Q: The target's only cysteine sits in a loop in the middle of the binding site, with helices nearby. The protein is an IS116/IS110/IS902 family transposase from Paenibacillus, possibly just one domain of it, and the binder is an 86-residue minibinder.

Target: MANRETVTKRLNSAVNQIHRWVDIVFPELRQVFKILTCTSSIATLRLFPLPSDISQLNTEQVLAGWKQYVKRHAGVKRAELLITLAKSSVGTTQALHAYKLHLGQLLEEYDLASVSLNRLSMS

Starting binder: SEIEASFDEITAEVDAFAASGEDEDGMNVDLLYDMVEAVRLVYLSRDNEPYFREGLEAARNSADTSNPSVRRIIEMIFELLEFILQ

A model of the two together, with the target as the first chain:
């Protein structure tokens, strides 16, 4: 069983790599979520990570996606802002399949580290 | 614990602000809940503090500081954060 220091380093590494991913692929996400690791931001990355995935959505679809992960009502204006920014994103349009696959791996690492840390905190 | 009670108190303040109707578009409420969540993550693992501190400061700088309720709740959040870190 990994100790707290090792789990924390893995969580920090995943978080840092998610930040870099966002800055390359969808930098405008920082205007929507000031804290990229909040539940709604992570839900966005799981469900529709690319600007092109979002630009085709309406606010109802974004809100429905967020409701899978957040029980309280998420703001309509936040969904509208997300869609608007996705349509004008300056993020890279190169190698998007590879970036999407890498994000999936980062989210798995984030999830595993988060679960491990929660178990250690409960003991 | 005192820390868990403080999270409950701050969450209740955000809930009350949300219910008041003062935040018509919900943007401040969303921001405040995100900030509480971030402080919970720092409480879970203090090695994360530098990464969440940057986001928390950005959130504070983007908040509607003309609203007294928003300003007060943000003060409560940062007071709890500093208590956790000491």

How do the two fit together?

A: Every structure here is computed, and each change in binding reflects how a model rates the predicted interface, with nothing measured. The binder's second helix runs past that cysteine, Cys38, and reaches the target's Thr39, Arg72, Lys77 and Arg78. Its third helix meets the target's Ile35, Asn12 and Asn16. Each variant is made from the baseline, the best design so far, and compared with it.

Q: Is predicted binding increased, decreased or unchanged by the swap S1N?

A: Essentially unchanged. Neither serine nor asparagine at the binder's tip has a steady target contact. Elsewhere, binder Ser45 loses its hydrogen bond to target Thr8 at no evident cost. The baseline stays.

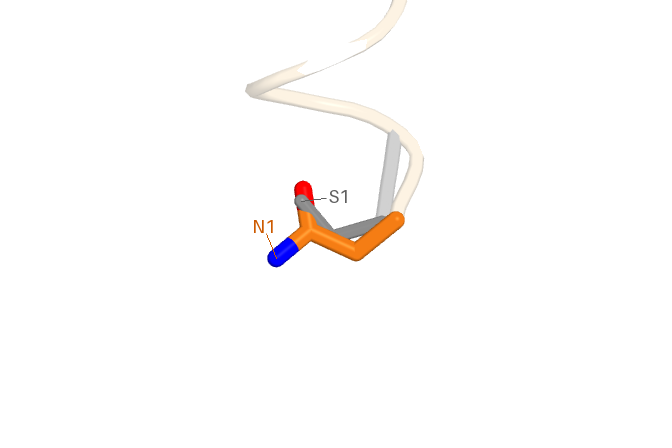
S1N, with the old binder laid onto the new pose and no target residue close enough to draw; close-ups show old side chains gray, new ones orange and target residues blue. Dashes in these pictures mark polar contacts in a single prediction; the description keeps to bonds found in a majority of the models.

Q: Is the M27D variant a predicted upgrade or downgrade?

A: A downgrade. Met27, in helix 2, lies against the target's Lys77 and Arg78, while aspartate reaches only Lys77. Binder Asp25 gains a salt bridge to Lys77, but helix 3 loses contacts with target Lys34 and Ile35. Methionine's length probably suits the long hydrocarbon stems of those basic residues.

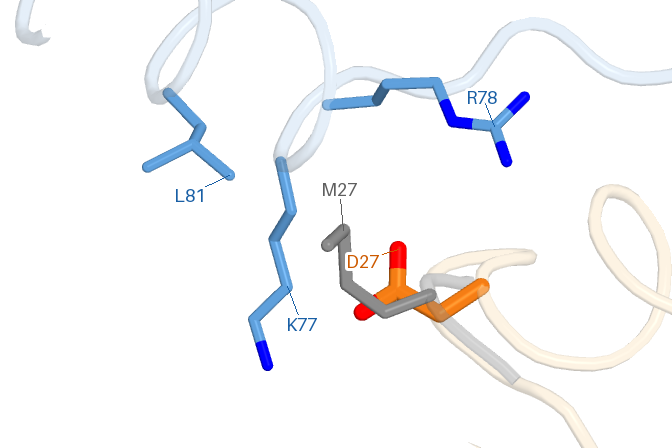
M27D with target Lys77, Arg78 and Leu81.

Q: Is binding modelled as tighter or looser after N28T?

A: Tighter, and this becomes the baseline. Neither residue at this helix 2 position steadily touches the target, so the effect appears indirect. Binder Asp30 gains target Ala74, while binder Ser45 and Asp47 leave Thr8 for Ser121 and Arg4, respectively. The contacts don't show why that helps.

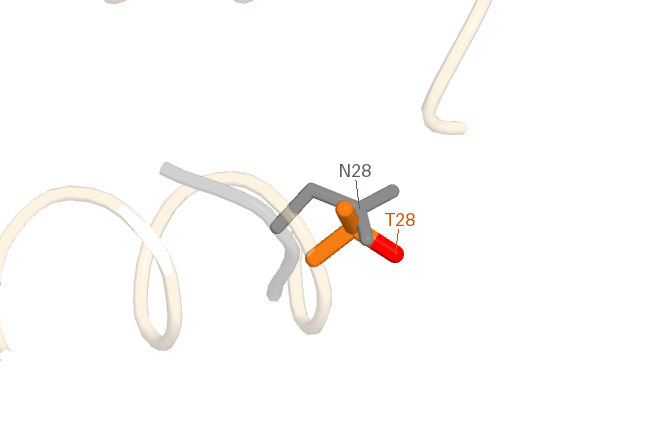
N28T, with no target residue near enough to draw.

Q: What's the predicted effect of S69R?

A: Negative. This helix 4 position has no stable target contact before or after. Binder Ser45 loses its bond to target Ser121, and Asp47 leaves Arg4 and Leu117, but how the distant arginine causes that is unclear.

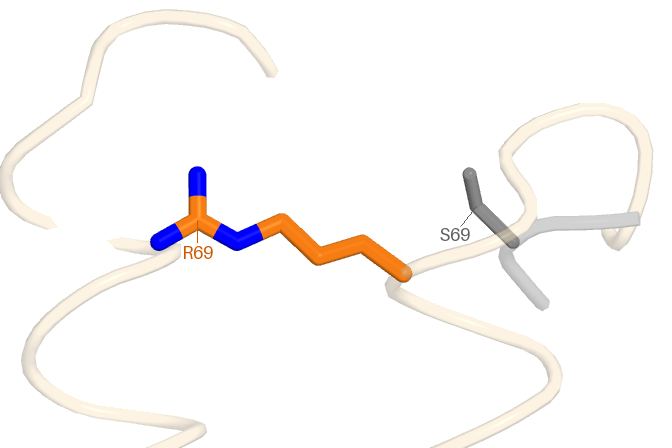
S69R, with no target residue within drawing distance.

Q: How would you classify computed binding after D34A?

A: Greatly decreased. Asp34, in helix 2, forms a salt bridge with target Arg78. Alanine has no charge and merely rests against Cys38. The binder shifts, and its Asp30 also loses Arg78, suggesting that the charge pair anchors this stretch.

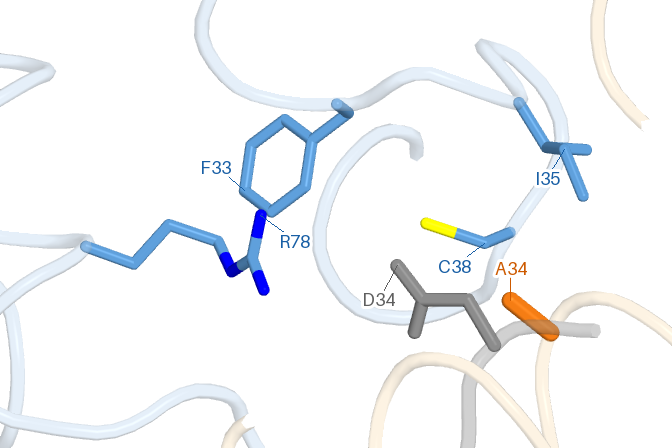
D34A with target Phe33, Ile35, Cys38 and Arg78.

Q: Upgrade or downgrade for Y51F+A59L, as predicted?

A: A downgrade. In helix 3, phenylalanine keeps Tyr51's packing on target Leu11, Asn12 and Val15, but lacks the hydroxyl that bonds to Thr8's backbone. Leu59 covers target Lys34 and Ile35, where alanine only grazed Lys34, while binder Leu31 loses Lys34. Either swap could be responsible.

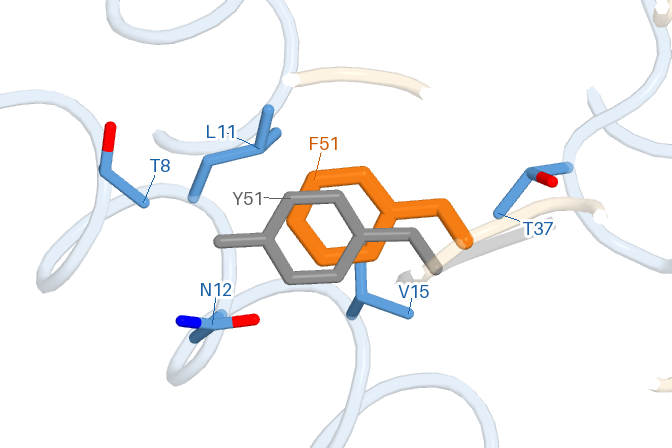
Y51F with target Thr8, Leu11, Asn12, Val15 and Thr37.

Q: Does the model expect tighter or looser binding with L31W+E37K?

A: Far looser, with no reliable placement of the binder. Both positions lie in helix 2. Leu31 touched target Lys34, and Glu37 lay against Cys38 and Thr39, hydrogen-bonding to Thr39's side chain and backbone. Lysine reverses the charge and cannot accept those bonds, and tryptophan adds bulk, but their effects can't be separated.

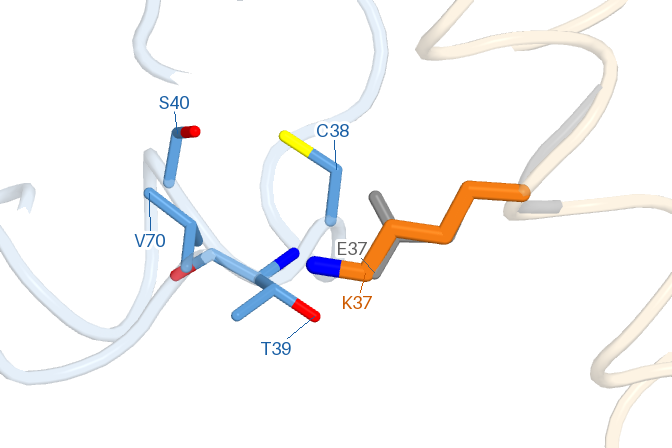
E37K laid onto the earlier design's pose, with target Cys38, Thr39, Ser40 and Val70.

Q: What's the computed effect of E37N+A38Y?

A: Strongly negative. Asn37 only brushes target Thr39, and Glu37's hydrogen bonds are gone. Tyr38 touches Ile35, as alanine did, but needs much more room. The binder moves, its Asp47 loses a salt bridge to target Arg4, and its Arg46 comes near that same positive charge. Both swaps may contribute.

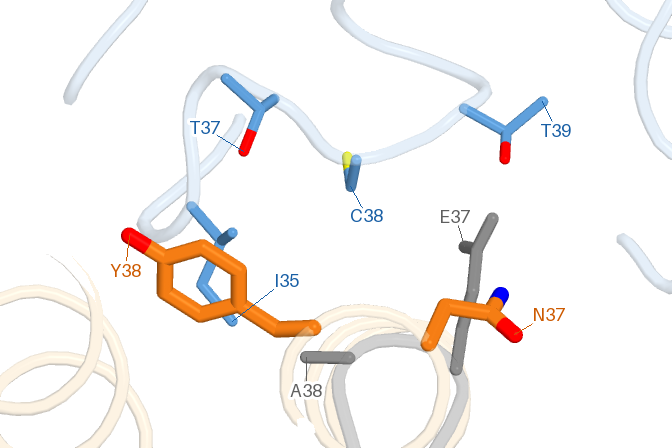
E37N+A38Y with target Ile35, Thr37, Cys38 and Thr39.

Q: With E37L alone, is predicted binding increased, decreased or unchanged?

A: Sharply decreased. Leucine is close to glutamate in size but has no hydrogen-bond acceptor in its side chain, and it hardly reaches target Cys38 and Thr39. This swap isolates position 37 and points to the carboxylate as what holds it to Thr39.

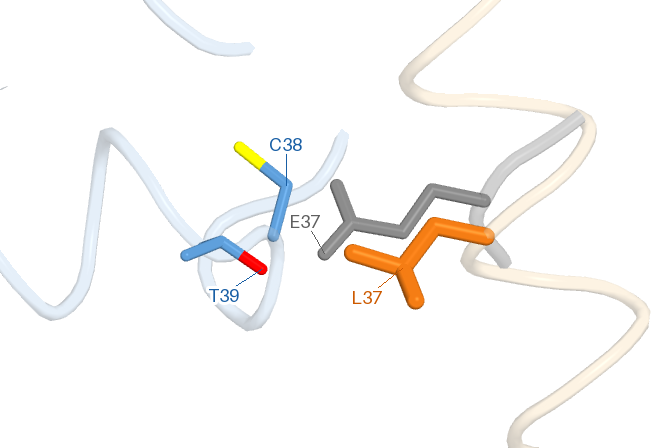
E37L with target Cys38 and Thr39.

Q: Would D30W+D34V be a predicted upgrade or downgrade?

A: A large downgrade, and the model finds no convincing pose. Asp30, in helix 2, bonded to the backbone of target Gly75 and touched Ala74 and Arg78, while Asp34 paired with Arg78. Two hydrophobic residues replace the acids facing that arginine. Losing Asp34 was already costly, so tryptophan's share is unknown.

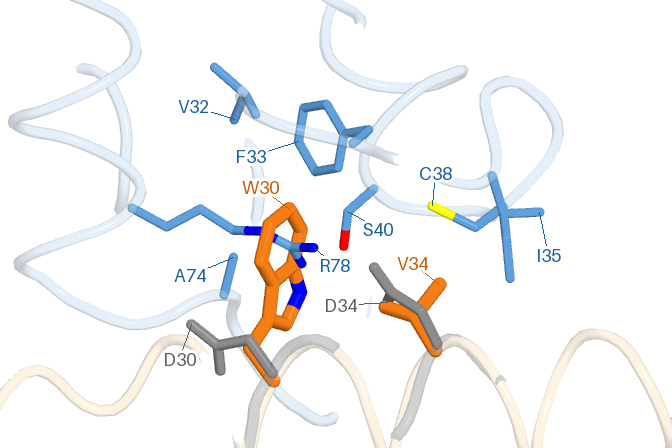
D30W+D34V laid onto the earlier design's pose, with nearby target residues including Cys38, Ala74 and Arg78.

Q: Tighter or looser in the model after D34T+A38L?

A: Much looser, again with no dependable pose. Threonine is polar but cannot replace Asp34's salt bridge to target Arg78. Leucine may also crowd Ile35, where Ala38 sat, though this variant can't establish that.

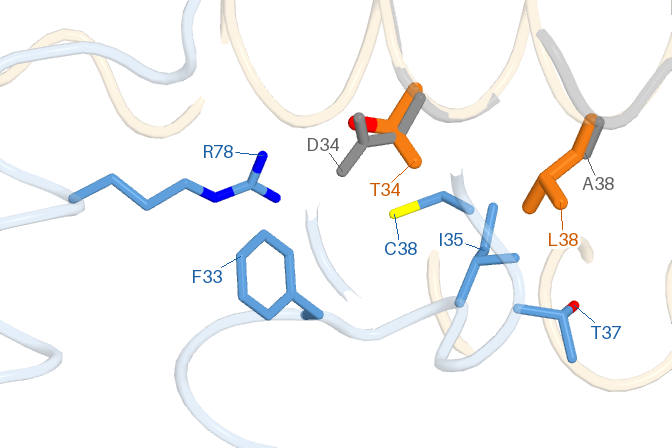
D34T+A38L laid onto the earlier design's pose, with target Phe33, Ile35, Thr37, Cys38 and Arg78.

Q: A verdict on the expected effect of G55S?

A: Negative. Gly55, in helix 3, skims target Lys34 and Ile35, and serine presses on Ile35. Binder Ser45 and Asp47 then lose their links to target Ser121 and Arg4. Even a small side chain here may nudge the binder out of place.

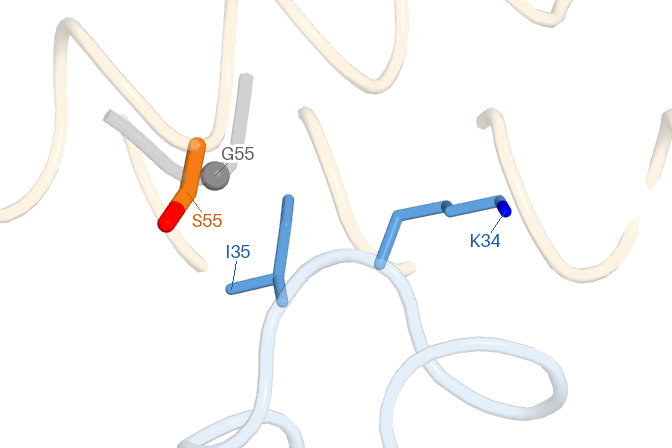
G55S with target Lys34 and Ile35.

Q: How does E37F classify for predicted binding?

A: Greatly decreased. The ring rests on target Cys38 but gives up both of Glu37's hydrogen bonds to Thr39. Binder Tyr51 gains a bond to target Asn16, which doesn't compensate. As with leucine, a nonpolar side chain seems a poor substitute.

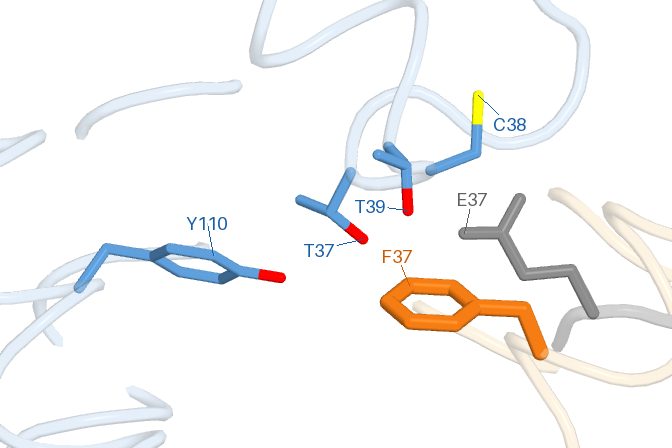
E37F with target Thr37, Cys38, Thr39 and Tyr110.

Q: Does M27R+D30H come out of the prediction as an upgrade or a downgrade?

A: A steep downgrade. Arg27 touches target Leu81 instead of Met27's partners, Lys77 and Arg78. His30 keeps Arg78 but loses Ala74 and the Gly75 backbone bond, and binder Asp25 leaves Lys77. Adding a positive charge and removing a negative one plausibly both clash with this basic patch.

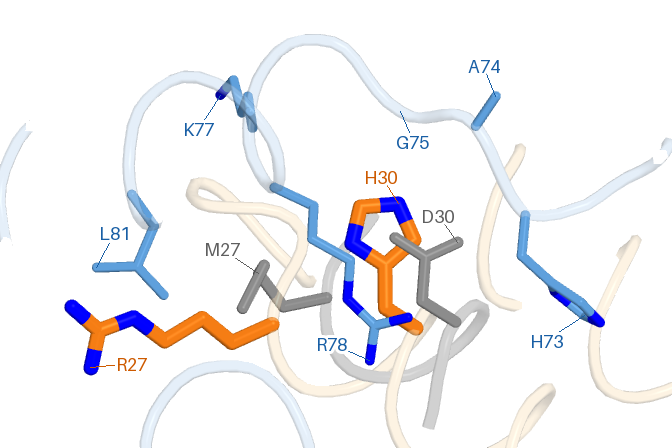
M27R+D30H with nearby target residues including Gly75, Lys77, Arg78 and Leu81.

Q: Is Y33Q+M35F expected to bind more tightly or more loosely?

A: Far more loosely. In helix 2, Gln33 still touches target Arg72, though without tyrosine's broad ring, and Phe35 grazes Ile35 as methionine did. Elsewhere, binder Asp15 loses its salt bridge to Arg72, and Asp30 loses Ala74 and Gly75. The direct contacts change too little to say which swap matters.

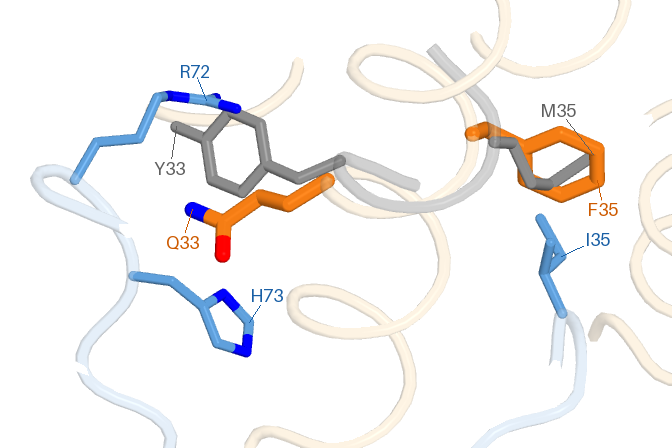
Y33Q+M35F with target Ile35, Arg72 and His73.

Q: And the modelled effect of D30E+L44M?

A: Negative. The longer Glu30 keeps the bond to target Gly75, trades Ala74 for His73 and adds a salt bridge to Arg78. At the end of helix 2, Met44 loses Leu44's light touch on target Asn118 and Ser121, and the binder's Asp15 parts from Arg72. A new salt bridge doesn't guarantee a better interface.

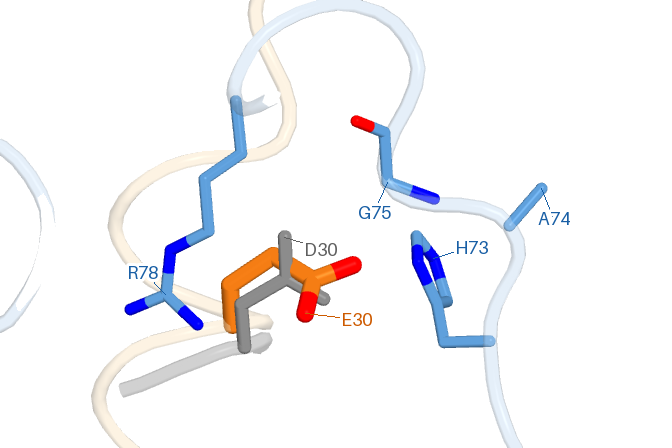
D30E with target His73, Ala74, Gly75 and Arg78.

Q: Increased, decreased or unchanged predicted binding for E37D+L56S?

A: Increased, making this the baseline. The shorter Asp37 keeps target Cys38 and both bonds to Thr39, and forms a salt bridge with Arg72, which binder Asp15 releases. In helix 3, Ser56 only skims Ile35, where leucine packed. The binder settles differently, bringing its Leu41 onto target Leu11 and Thr37 and its Tyr43 onto Ser121. Keeping the carboxylate probably matters, but neither swap earns the credit alone.

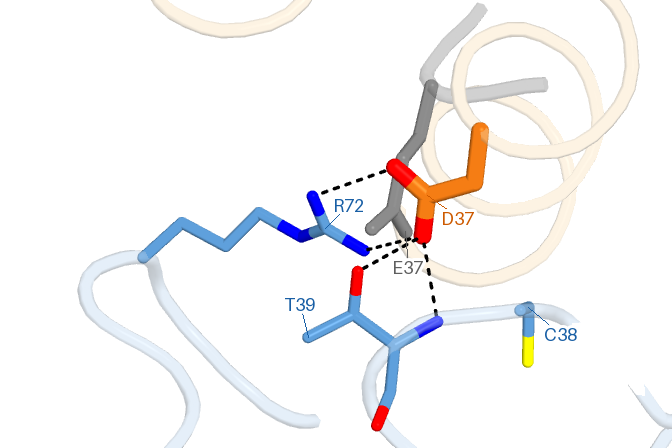
E37D with target Cys38, Thr39 and Arg72.

Q: Is D47S+S56L an upgrade or a downgrade in the model?

A: Neither; a sideways move, so the baseline stands. Ser47, in helix 3, preserves Asp47's hydrogen bond to target Asn12, and the restored Leu56 hardly touches Ile35. Binder Asp37 loses Cys38, Arg72 and the Thr39 backbone bond, while Asp15 regains Arg72 and Leu31 regains Lys34. Those changes may offset one another.

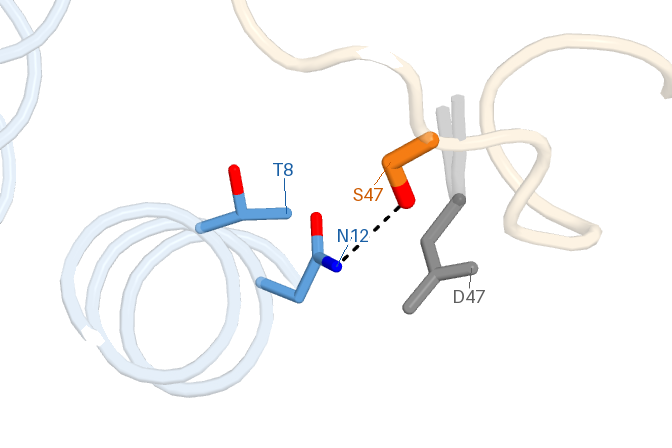
D47S with target Thr8 and Asn12.

Q: Tighter or looser predicted binding after N48Y?

A: Looser. Asn48, in helix 3, only brushes target Leu11, Asn12 and Val15. Tyrosine reaches Leu11, Thr37 and Tyr110 and hydrogen-bonds to Tyr110 and Ser114. However, binder Leu41 loses Leu11, and Asp37 loses Cys38 and Arg72. The ring appears to gain its contacts by displacing others.

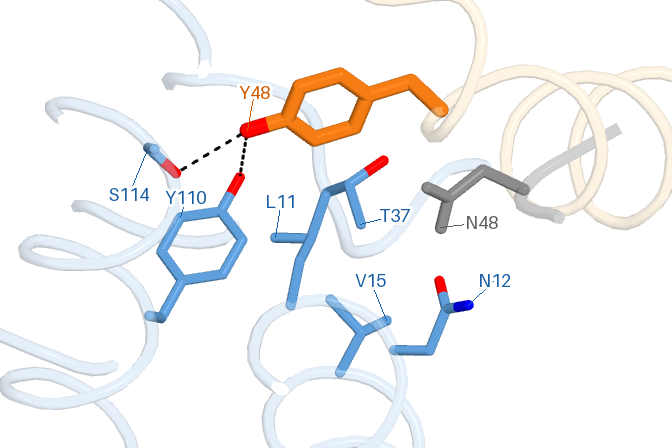
N48Y with target Leu11, Asn12, Val15, Thr37, Tyr110 and Ser114.

Q: Which design comes out best overall?

A: The one carrying N28T+E37D+L56S. Its predicted binding is far better than the starting design's, and its interface is modelled with confidence.

Final binder: SEIEASFDEITAEVDAFAASGEDEDGMTVDLLYDMVDAVRLVYLSRDNEPYFREGSEAARNSADTSNPSVRRIIEMIFELLEFILQ

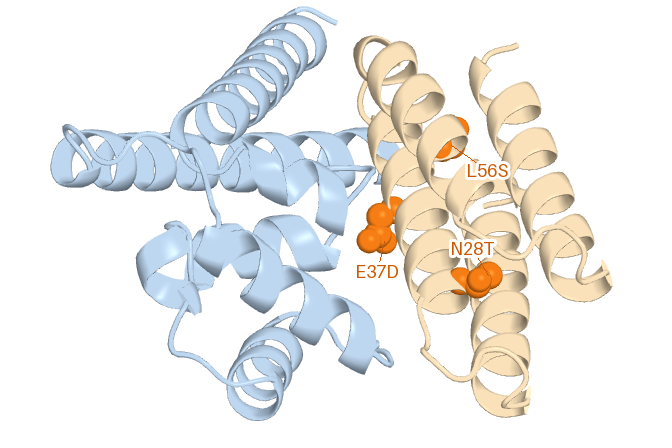
The final complex, with the target pale blue, the binder pale orange and side chains that differ from the start as orange spheres.

Q: What does this target want from a binder?

A: The predictions favor a helix that presents acids to the target's loops and arginines. The clearest cases are binder position 34, where aspartate pairs with Arg78, and position 37, where a carboxylate bonds to Thr39 and, as aspartate, also reaches Arg72. Binder Asp30 holds the Gly75 backbone and Asp25 pairs with Lys77, though those roles are less directly tested.

Around the acids, the favored design uses larger side chains for packing: Met27 along target Lys77 and Arg78, Tyr33 on Arg72, Leu41 on Leu11, Thr37 and Tyr110, and Leu44 on Ser114, Leu117 and Asn118. Binder Tyr51 both packs and hydrogen-bonds against the target helix bearing Val15, Asn16 and His19. Near target Ile35 the design stays small, with Gly55 and Ala38, although larger residues at 38 appear only alongside other swaps. Thr28 helps in the model without touching the target.

The predictions argue against removing the acid at 34 or 37, shortening Met27 to aspartate, and probably against placing positive charge opposite Lys77 and Arg78. They also disfavor added bulk at 48 or 55, where new contacts come at the expense of existing ones.